Researcher: One aspartate stands out on this target, the last of a cluster in an acidic loop beside a hydrophobic patch. The protein is a Klebsiella family 2 glycosyltransferase, or possibly one domain of it.

Target: MSVSIIIPVYNVSSYLEEAINSVLEQISKNDEIIIVNDGSTDDSGEKIDCLYSNHPNVIIIHTTNYGLGGARNNGLKHATKEFVYYFDSDDILSPGLIESFYGFVE

Starting 84-residue minibinder: VSRESLLEAQEIIRSAKREAKKDDSPKARAAQIKVTDIEFLLFYLITMEINEKVIEAVKSKARRVARDYPPLRGQMEEAIGYLQ

Folding the sequences together gives this model.
Amino acid sequence: MSVSIIIPVYNVSSYLEEAINSVLEQISKNDEIIIVNDGSTDDSGEKIDCLYSNHPNVIIIHTTNYGLGGARNNGLKHATKEFVYYFDSDDILSPGLIESFYGFVE
Amino acid sequence: VSRESLLEAQEIIRSAKREAKKDDSPKARAAQIKVTDIEFLLFYLITMEINEKVIEAVKSKARRVARDYPPLRGQMEEAIGYLQ
């Protein structure tokens, strides 16, 4: 099983690190995160590049502003995994959630 | 539990998350995190397979949200109803 997790980002510099890390710390080697910077006017794009550009499971996409639906569609174009999950940049997953989930699917 | 019931619960949970986001309080933020966990588990049930342990985990988390954050009680109880 593998999941492409699409995270649209627009002017969420203060939230994005906590949100993305809550998912990134729990994904498997076969999963990917696709961060779509939807033309942010704050430092969100620079922060994403600084924190995640060297991570093997992260794909970073910078576009002009297309809105939430457009950002999701732009991320979907780059998705390579079996399933797609859209994760909001102001959401947080509880620590250990995915680990307990793997226990159910094994 | 049917796929149709899971989709109904999923819509309720998405709406509940939007409602929780309107409130900046620490309790609303805690509820938002738990509701996001529920949304992810419903994603599993809908896309992978129906699993009774995962269903019970969803119900347990929803009951906790209803208890700890009353503004979402009705929506949590409605979602649980679809998972019976």

How do they meet?

Modeller: That aspartate is D91. The binder's K17 and K21 form salt bridges with it and its neighbours, helix 2 lies across the target's Y85, L97 and F101, and helix 3 reaches the target's F104. All structures and binding outcomes here are computed, with no experiment behind them.

Researcher: Each trial modifies the best design so far. Is Y44W a gain-of-affinity substitution?

Modeller: No, predicted affinity is about unchanged, so Y44 stays. In helix 2, tryptophan rests against the target's F101 and V105 just as tyrosine does. Either aromatic ring seems adequate.

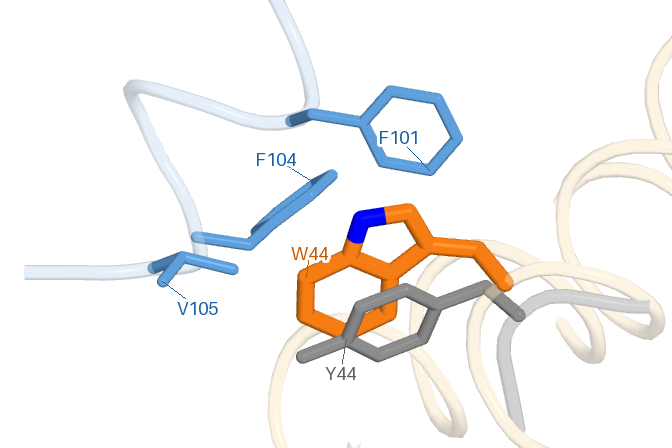
Y44W beside target F101, F104 and V105, with the old side chain gray, the new one orange and target residues blue. Here and below, any dashes link polar atoms that lie close in one sampled model; the discussion ignores those that don't recur across predictions.

Researcher: Does L45V weaken or strengthen the association?

Modeller: It strengthens it in the prediction and is kept. This helix 2 leucine has no lasting target contact, and valine only grazes the target's Y102. The effect may be indirect: the binder's Y44 shifts from target F101 and V105 to M1, Y102 and F104, although its N51 loses a backbone hydrogen bond to F104.

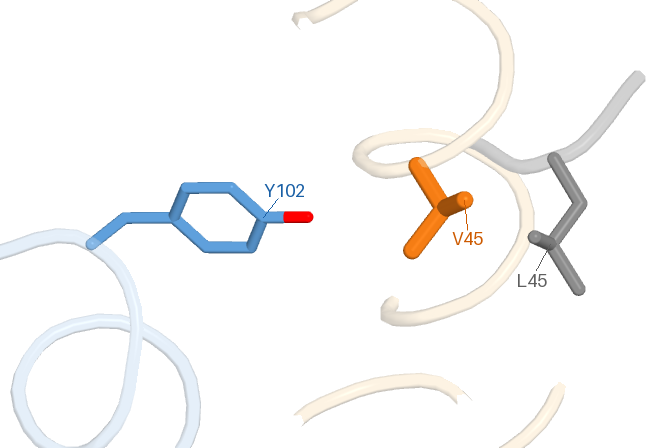
L45V with target Y102.

Researcher: Compare I33T with the best design so far: which binds more tightly?

Modeller: The best design so far, as modelled. Both helix 2 side chains just brush the target's I92 and S94, but the binder's E39 loses its hydrogen bond to target Y85, and Y44 leaves target Y102 and F104. Polar threonine may be a poorer neighbour for I92.

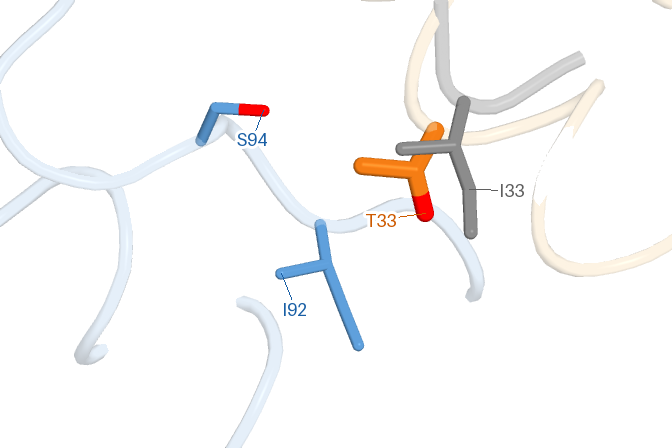
I33T with target I92 and S94.

Researcher: Would K21R be preferred for engaging the target?

Modeller: No, lysine is predicted to bind better. Arginine keeps the salt bridges from helix 1 to the target's D88, D90 and D91 and adds packing against D88. Farther away, however, the binder's Y44 and V54 lose hold of target Y102. Perhaps the bulkier group nudges the whole binder.

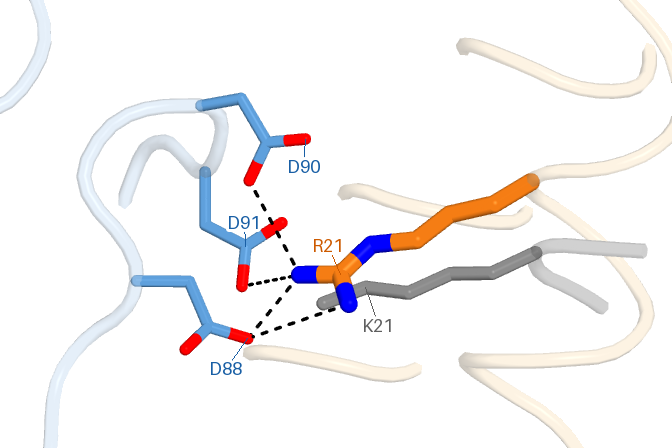
K21R with target D88, D90 and D91.

Researcher: Weaker or stronger: the binder with N51M?

Modeller: Much weaker, by prediction. The asparagine sits in the loop between helices 2 and 3, against the target's Y102, whereas the variant has no reliable binding geometry. Asparagine often stabilises turns, so methionine may disturb this one.

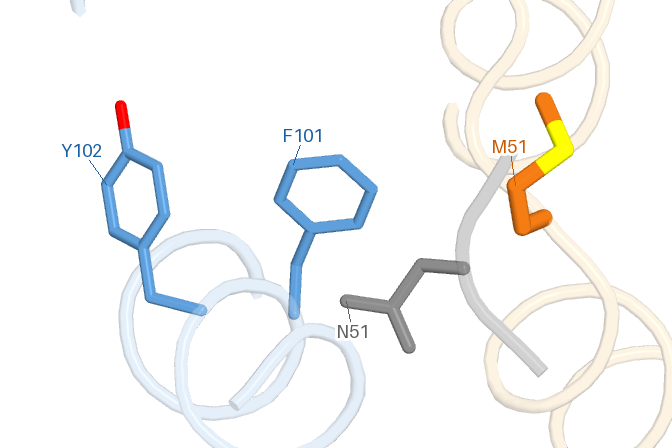
N51M with target F101 and Y102.

Researcher: Does K53V bring a gain in affinity?

Modeller: No, it reduces predicted affinity. The helix 3 lysine skims the target's F101. Valine makes no lasting contact, and the binder's V54 loses target Y102. A short, branched side chain probably offers less reach and less helix stability.

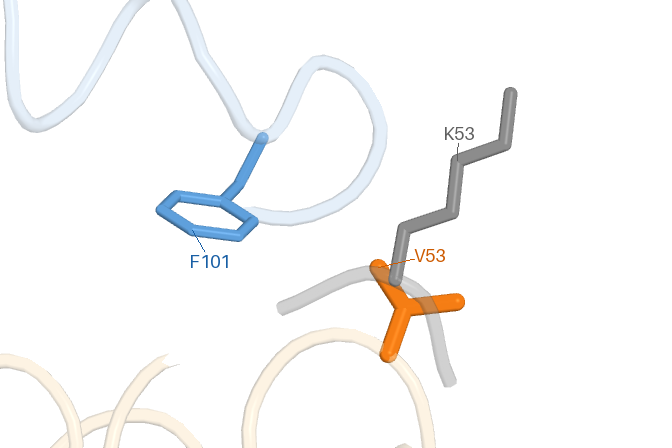
K53V with target F101.

Researcher: Do Q32I, E39G, F40H and V54I together weaken or strengthen the association?

Modeller: They weaken it greatly in the model, leaving the binder's placement uncertain. In helix 2, Q32 originally hydrogen-bonds to the target's D90 and D91, E39 does so to Y85, and F40 nestles against Y85, L93 and I98. From helix 3, V54 meets target F101 and Y102. Losing polar partners and a hydrophobic ring could both hurt, but no substitution can be singled out.

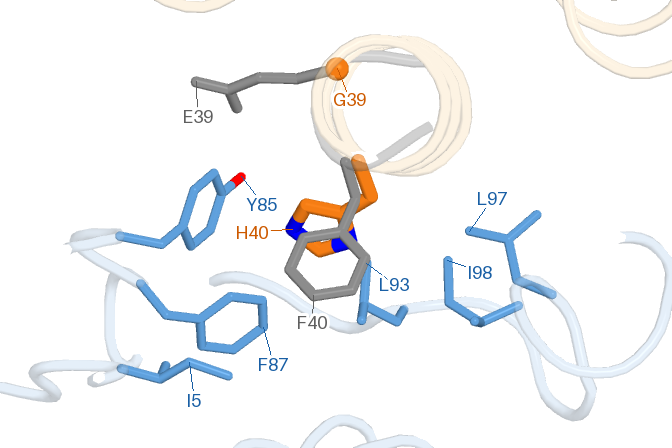
F40H and E39G laid onto the earlier pose, near target Y85, F87, L93, L97 and I98.

Researcher: Which binds more tightly, F43H or the best design so far?

Modeller: F43H, by a large predicted margin, and it is carried forward. The helix 2 phenylalanine lies on the target's V3, F83 and Y85. Histidine keeps the latter two and hydrogen-bonds to the backbone of V84. The binder's I33 and F40 gain packing, while Q32 loses its hydrogen bonds and K21 its bridge to target D88. A smaller, more polar residue may sit better against this strand.

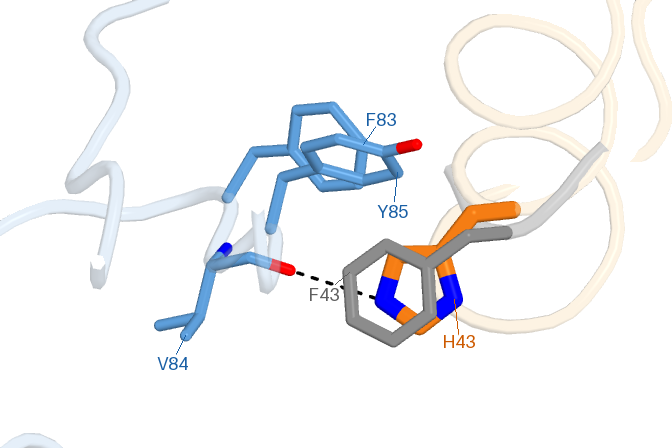
F43H with target F83, V84 and Y85, the old binder laid onto the new pose.

Researcher: Would a variant with L6A, H43T, S60K and R64E be preferred?

Modeller: Yes, it is expected to bind better, and all four are kept. Threonine still lies on the target's F83 and Y85 but lacks the V84 hydrogen bond, so that bond appears dispensable. The binder's M48 also leaves target M1. Position 6 in helix 1 and positions 60 and 64 in helix 3 make no lasting target contact before or after, and the credit cannot be divided.

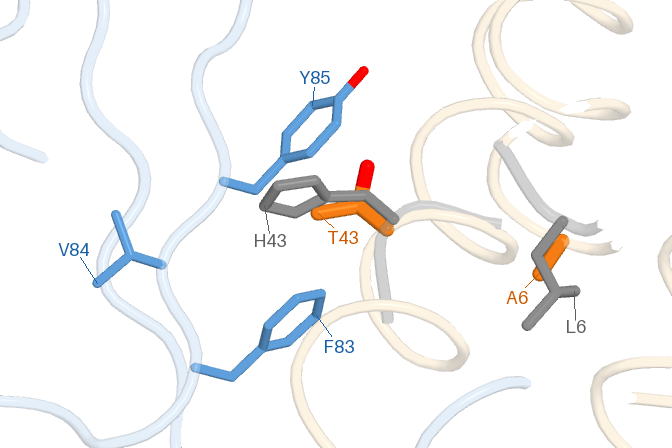
H43T and L6A, with target F83, V84 and Y85.

Researcher: Is the binder weaker or stronger with I33L?

Modeller: Weaker in the prediction, so I33 stays. Both side chains rest on the target's I92 and S94, and the contacts don't explain the difference. Since threonine also fares worse, shape may matter as well as hydrophobicity.

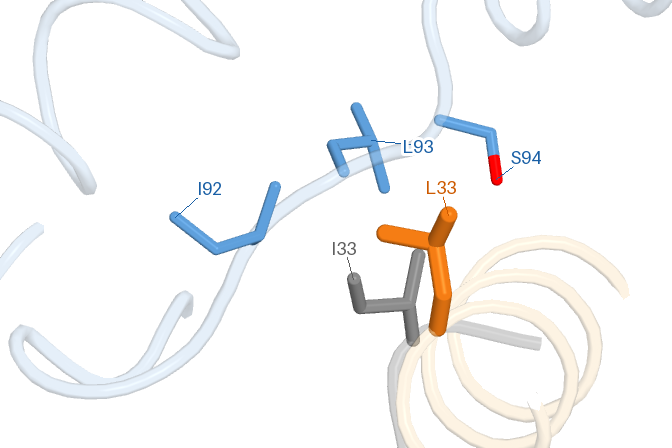
I33L with target I92, L93 and S94.

Researcher: Is D37R a gain-of-affinity substitution?

Modeller: No, predicted affinity falls sharply. From helix 2, aspartate hydrogen-bonds to both the side chain and backbone of the target's S94. Arginine keeps the former and reaches target S100, but loses the backbone bond. The binder's K17 and T36 also stop packing on target D91, though R29 gains a salt bridge to target E18. A short hydrogen-bond acceptor probably fits best here.

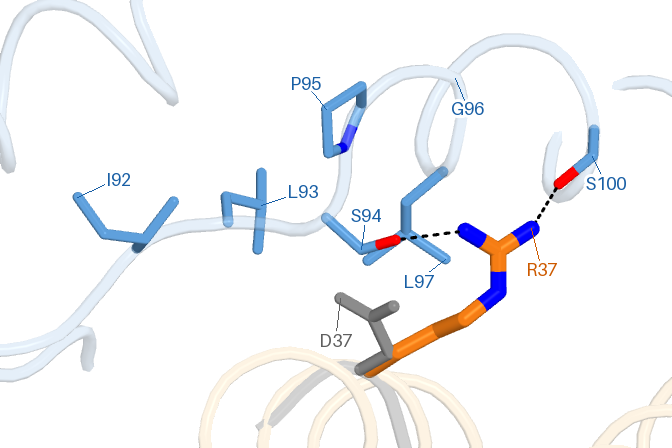
D37R with target S94, L97 and S100.

Researcher: Does combining T43E, Y44R, N51S and K53R weaken or strengthen the association?

Modeller: It weakens it severely in the model, and no dependable arrangement emerges. Beforehand, T43 lies on the target's F83 and Y85, Y44 on M1, F83, F101 and V105, and K53 on F104, which N51 grazes. New charges on this hydrophobic surface are a plausible cause, though none is tested alone.

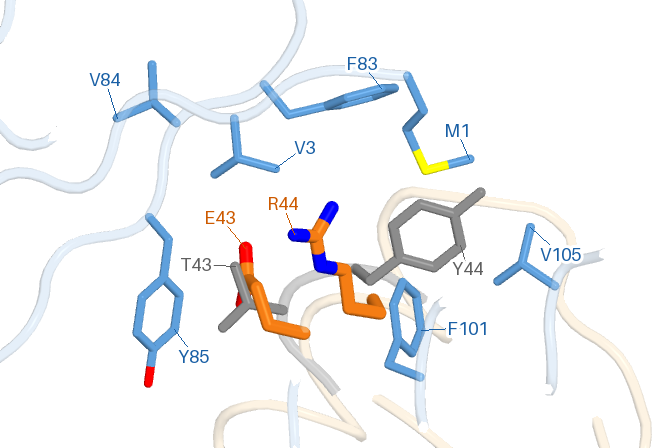
Y44R and T43E with target M1, F83, Y85, F101 and V105.

Researcher: Compare K17F with the best design so far: which holds more tightly?

Modeller: The best design so far is predicted to. The helix 1 lysine forms salt bridges with the target's D88 and D91, while phenylalanine merely brushes D91. The binder's K21 and T36 lose their links to D91 too, and E39 its bond to target Y85. The acidic loop seems to need this positive charge.

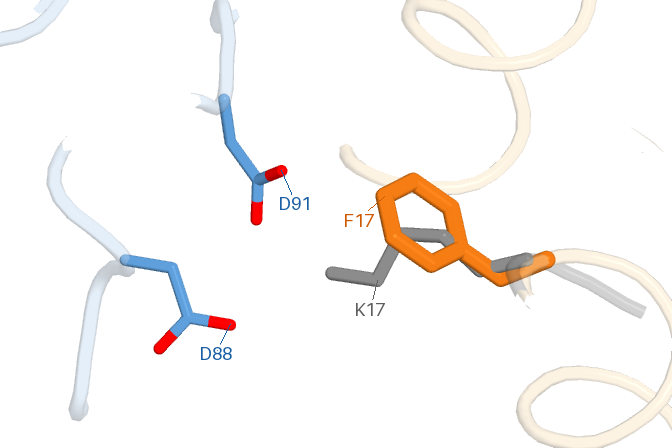
K17F with target D88 and D91.

Researcher: Would R29F, E39L, Y44R and M48I together be preferred?

Modeller: No, predicted binding is far worse, with no trustworthy placement. In the unchanged helix 2, R29 skims the target's D90 and I92, E39 bonds to Y85, Y44 covers the patch around F101, and M48 meets E82 and F83. Y44R appears in an earlier heavy loss too, making it a suspect, but always in company.

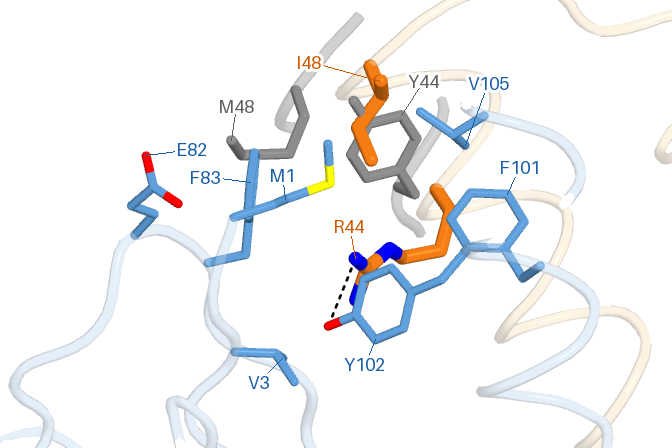
Y44R and M48I with target M1, E82, F83, F101 and V105.

Researcher: Weaker or stronger: the binder with K21R, R29S, F40V and L41M?

Modeller: Far weaker as computed, and its position is unresolved. K21 normally pairs with the target's D90 and D91, with R29 at that loop's fringe. F40 spans target F83, Y85, L97 and F101, and L41 shares the last two. Shrinking F40 could leave a cavity, but K21R is already unfavourable alone, and the effects can't be separated.

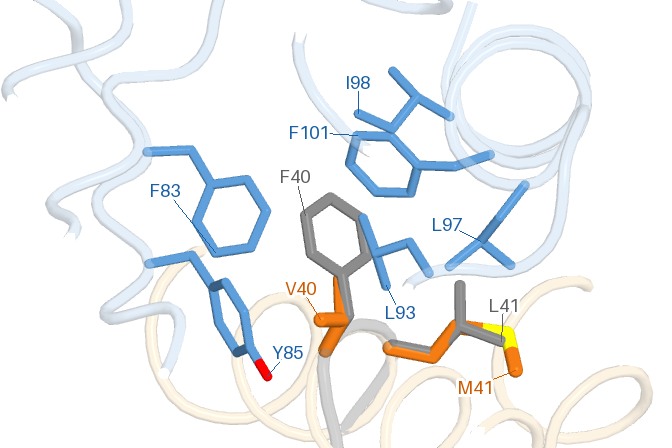
F40V and L41M laid onto the earlier pose, near target F83, Y85, L97 and F101.

Researcher: Does A57S raise affinity?

Modeller: No, predicted affinity is about the same, and A57 stays. Both small side chains sit against the target's F104 from helix 3, and the hydroxyl apparently adds little.

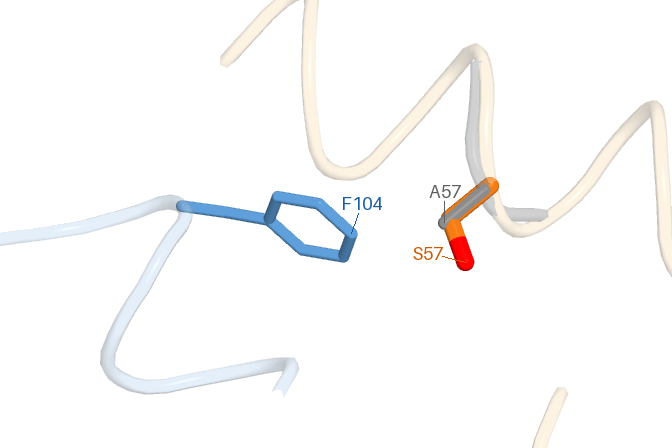
A57S with target F104.

Researcher: Do K21A, R29A, M48Q and V54P weaken or strengthen the association?

Modeller: They weaken it markedly in the prediction, leaving no credible docking. The substitutions remove positive charges near the target's D90, make the residue against its E82 and F83 polar, and put proline into helix 3 where valine meets its F104. Any of these could contribute.

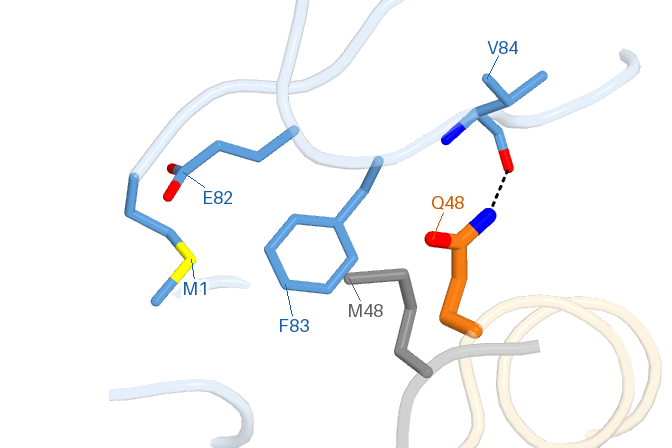
M48Q with target M1, E82, F83 and V84.

Researcher: Which design is best overall?

Modeller: The one carrying L6A, F43T, L45V, S60K and R64E. It is predicted to bind far better than the start, with a confidently modelled interface.

Final sequence: VSRESALEAQEIIRSAKREAKKDDSPKARAAQIKVTDIEFLLTYVITMEINEKVIEAVKKKAREVARDYPPLRGQMEEAIGYLQ

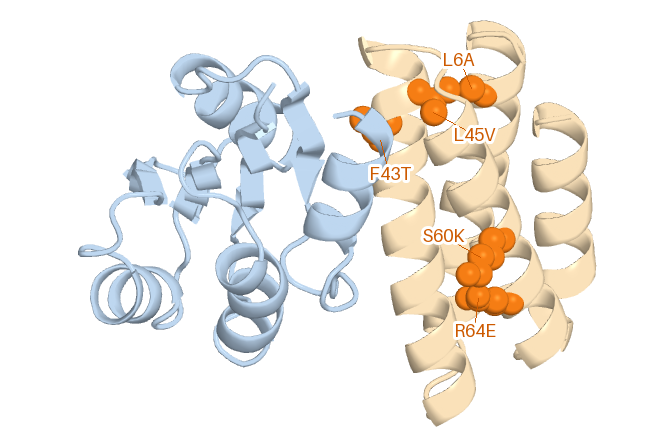
The final complex, target pale blue and binder pale orange, with side chains that differ from the start as orange spheres.

Researcher: What does this target want from a binder?

Modeller: The predictions favor lysines at binder positions 17 and 21 facing the target's acidic loop, isoleucine at 33 against its I92, and aspartate at 37 bonding to its S94. Beside the target's F83 and Y85, they favor histidine or threonine at 43 over phenylalanine, with threonine supported only in combination. They also favor valine at 45 and keeping N51 and K53.

The binder's F40, L41, Y44 and M48 cover the hydrophobic patch, E39 bonds to target Y85, and V54 and A57 meet target F104. Tryptophan at 44 and serine at 57 are tolerated, but the rest are changed only in groups, so their individual needs are less certain.

The predictions argue most clearly against arginine at 37 and methionine at 51, then against losing the charge at 17. More tentatively, they warn against new charges on the hydrophobic patch, a smaller residue at 40, and glycine or proline within the contacting helices.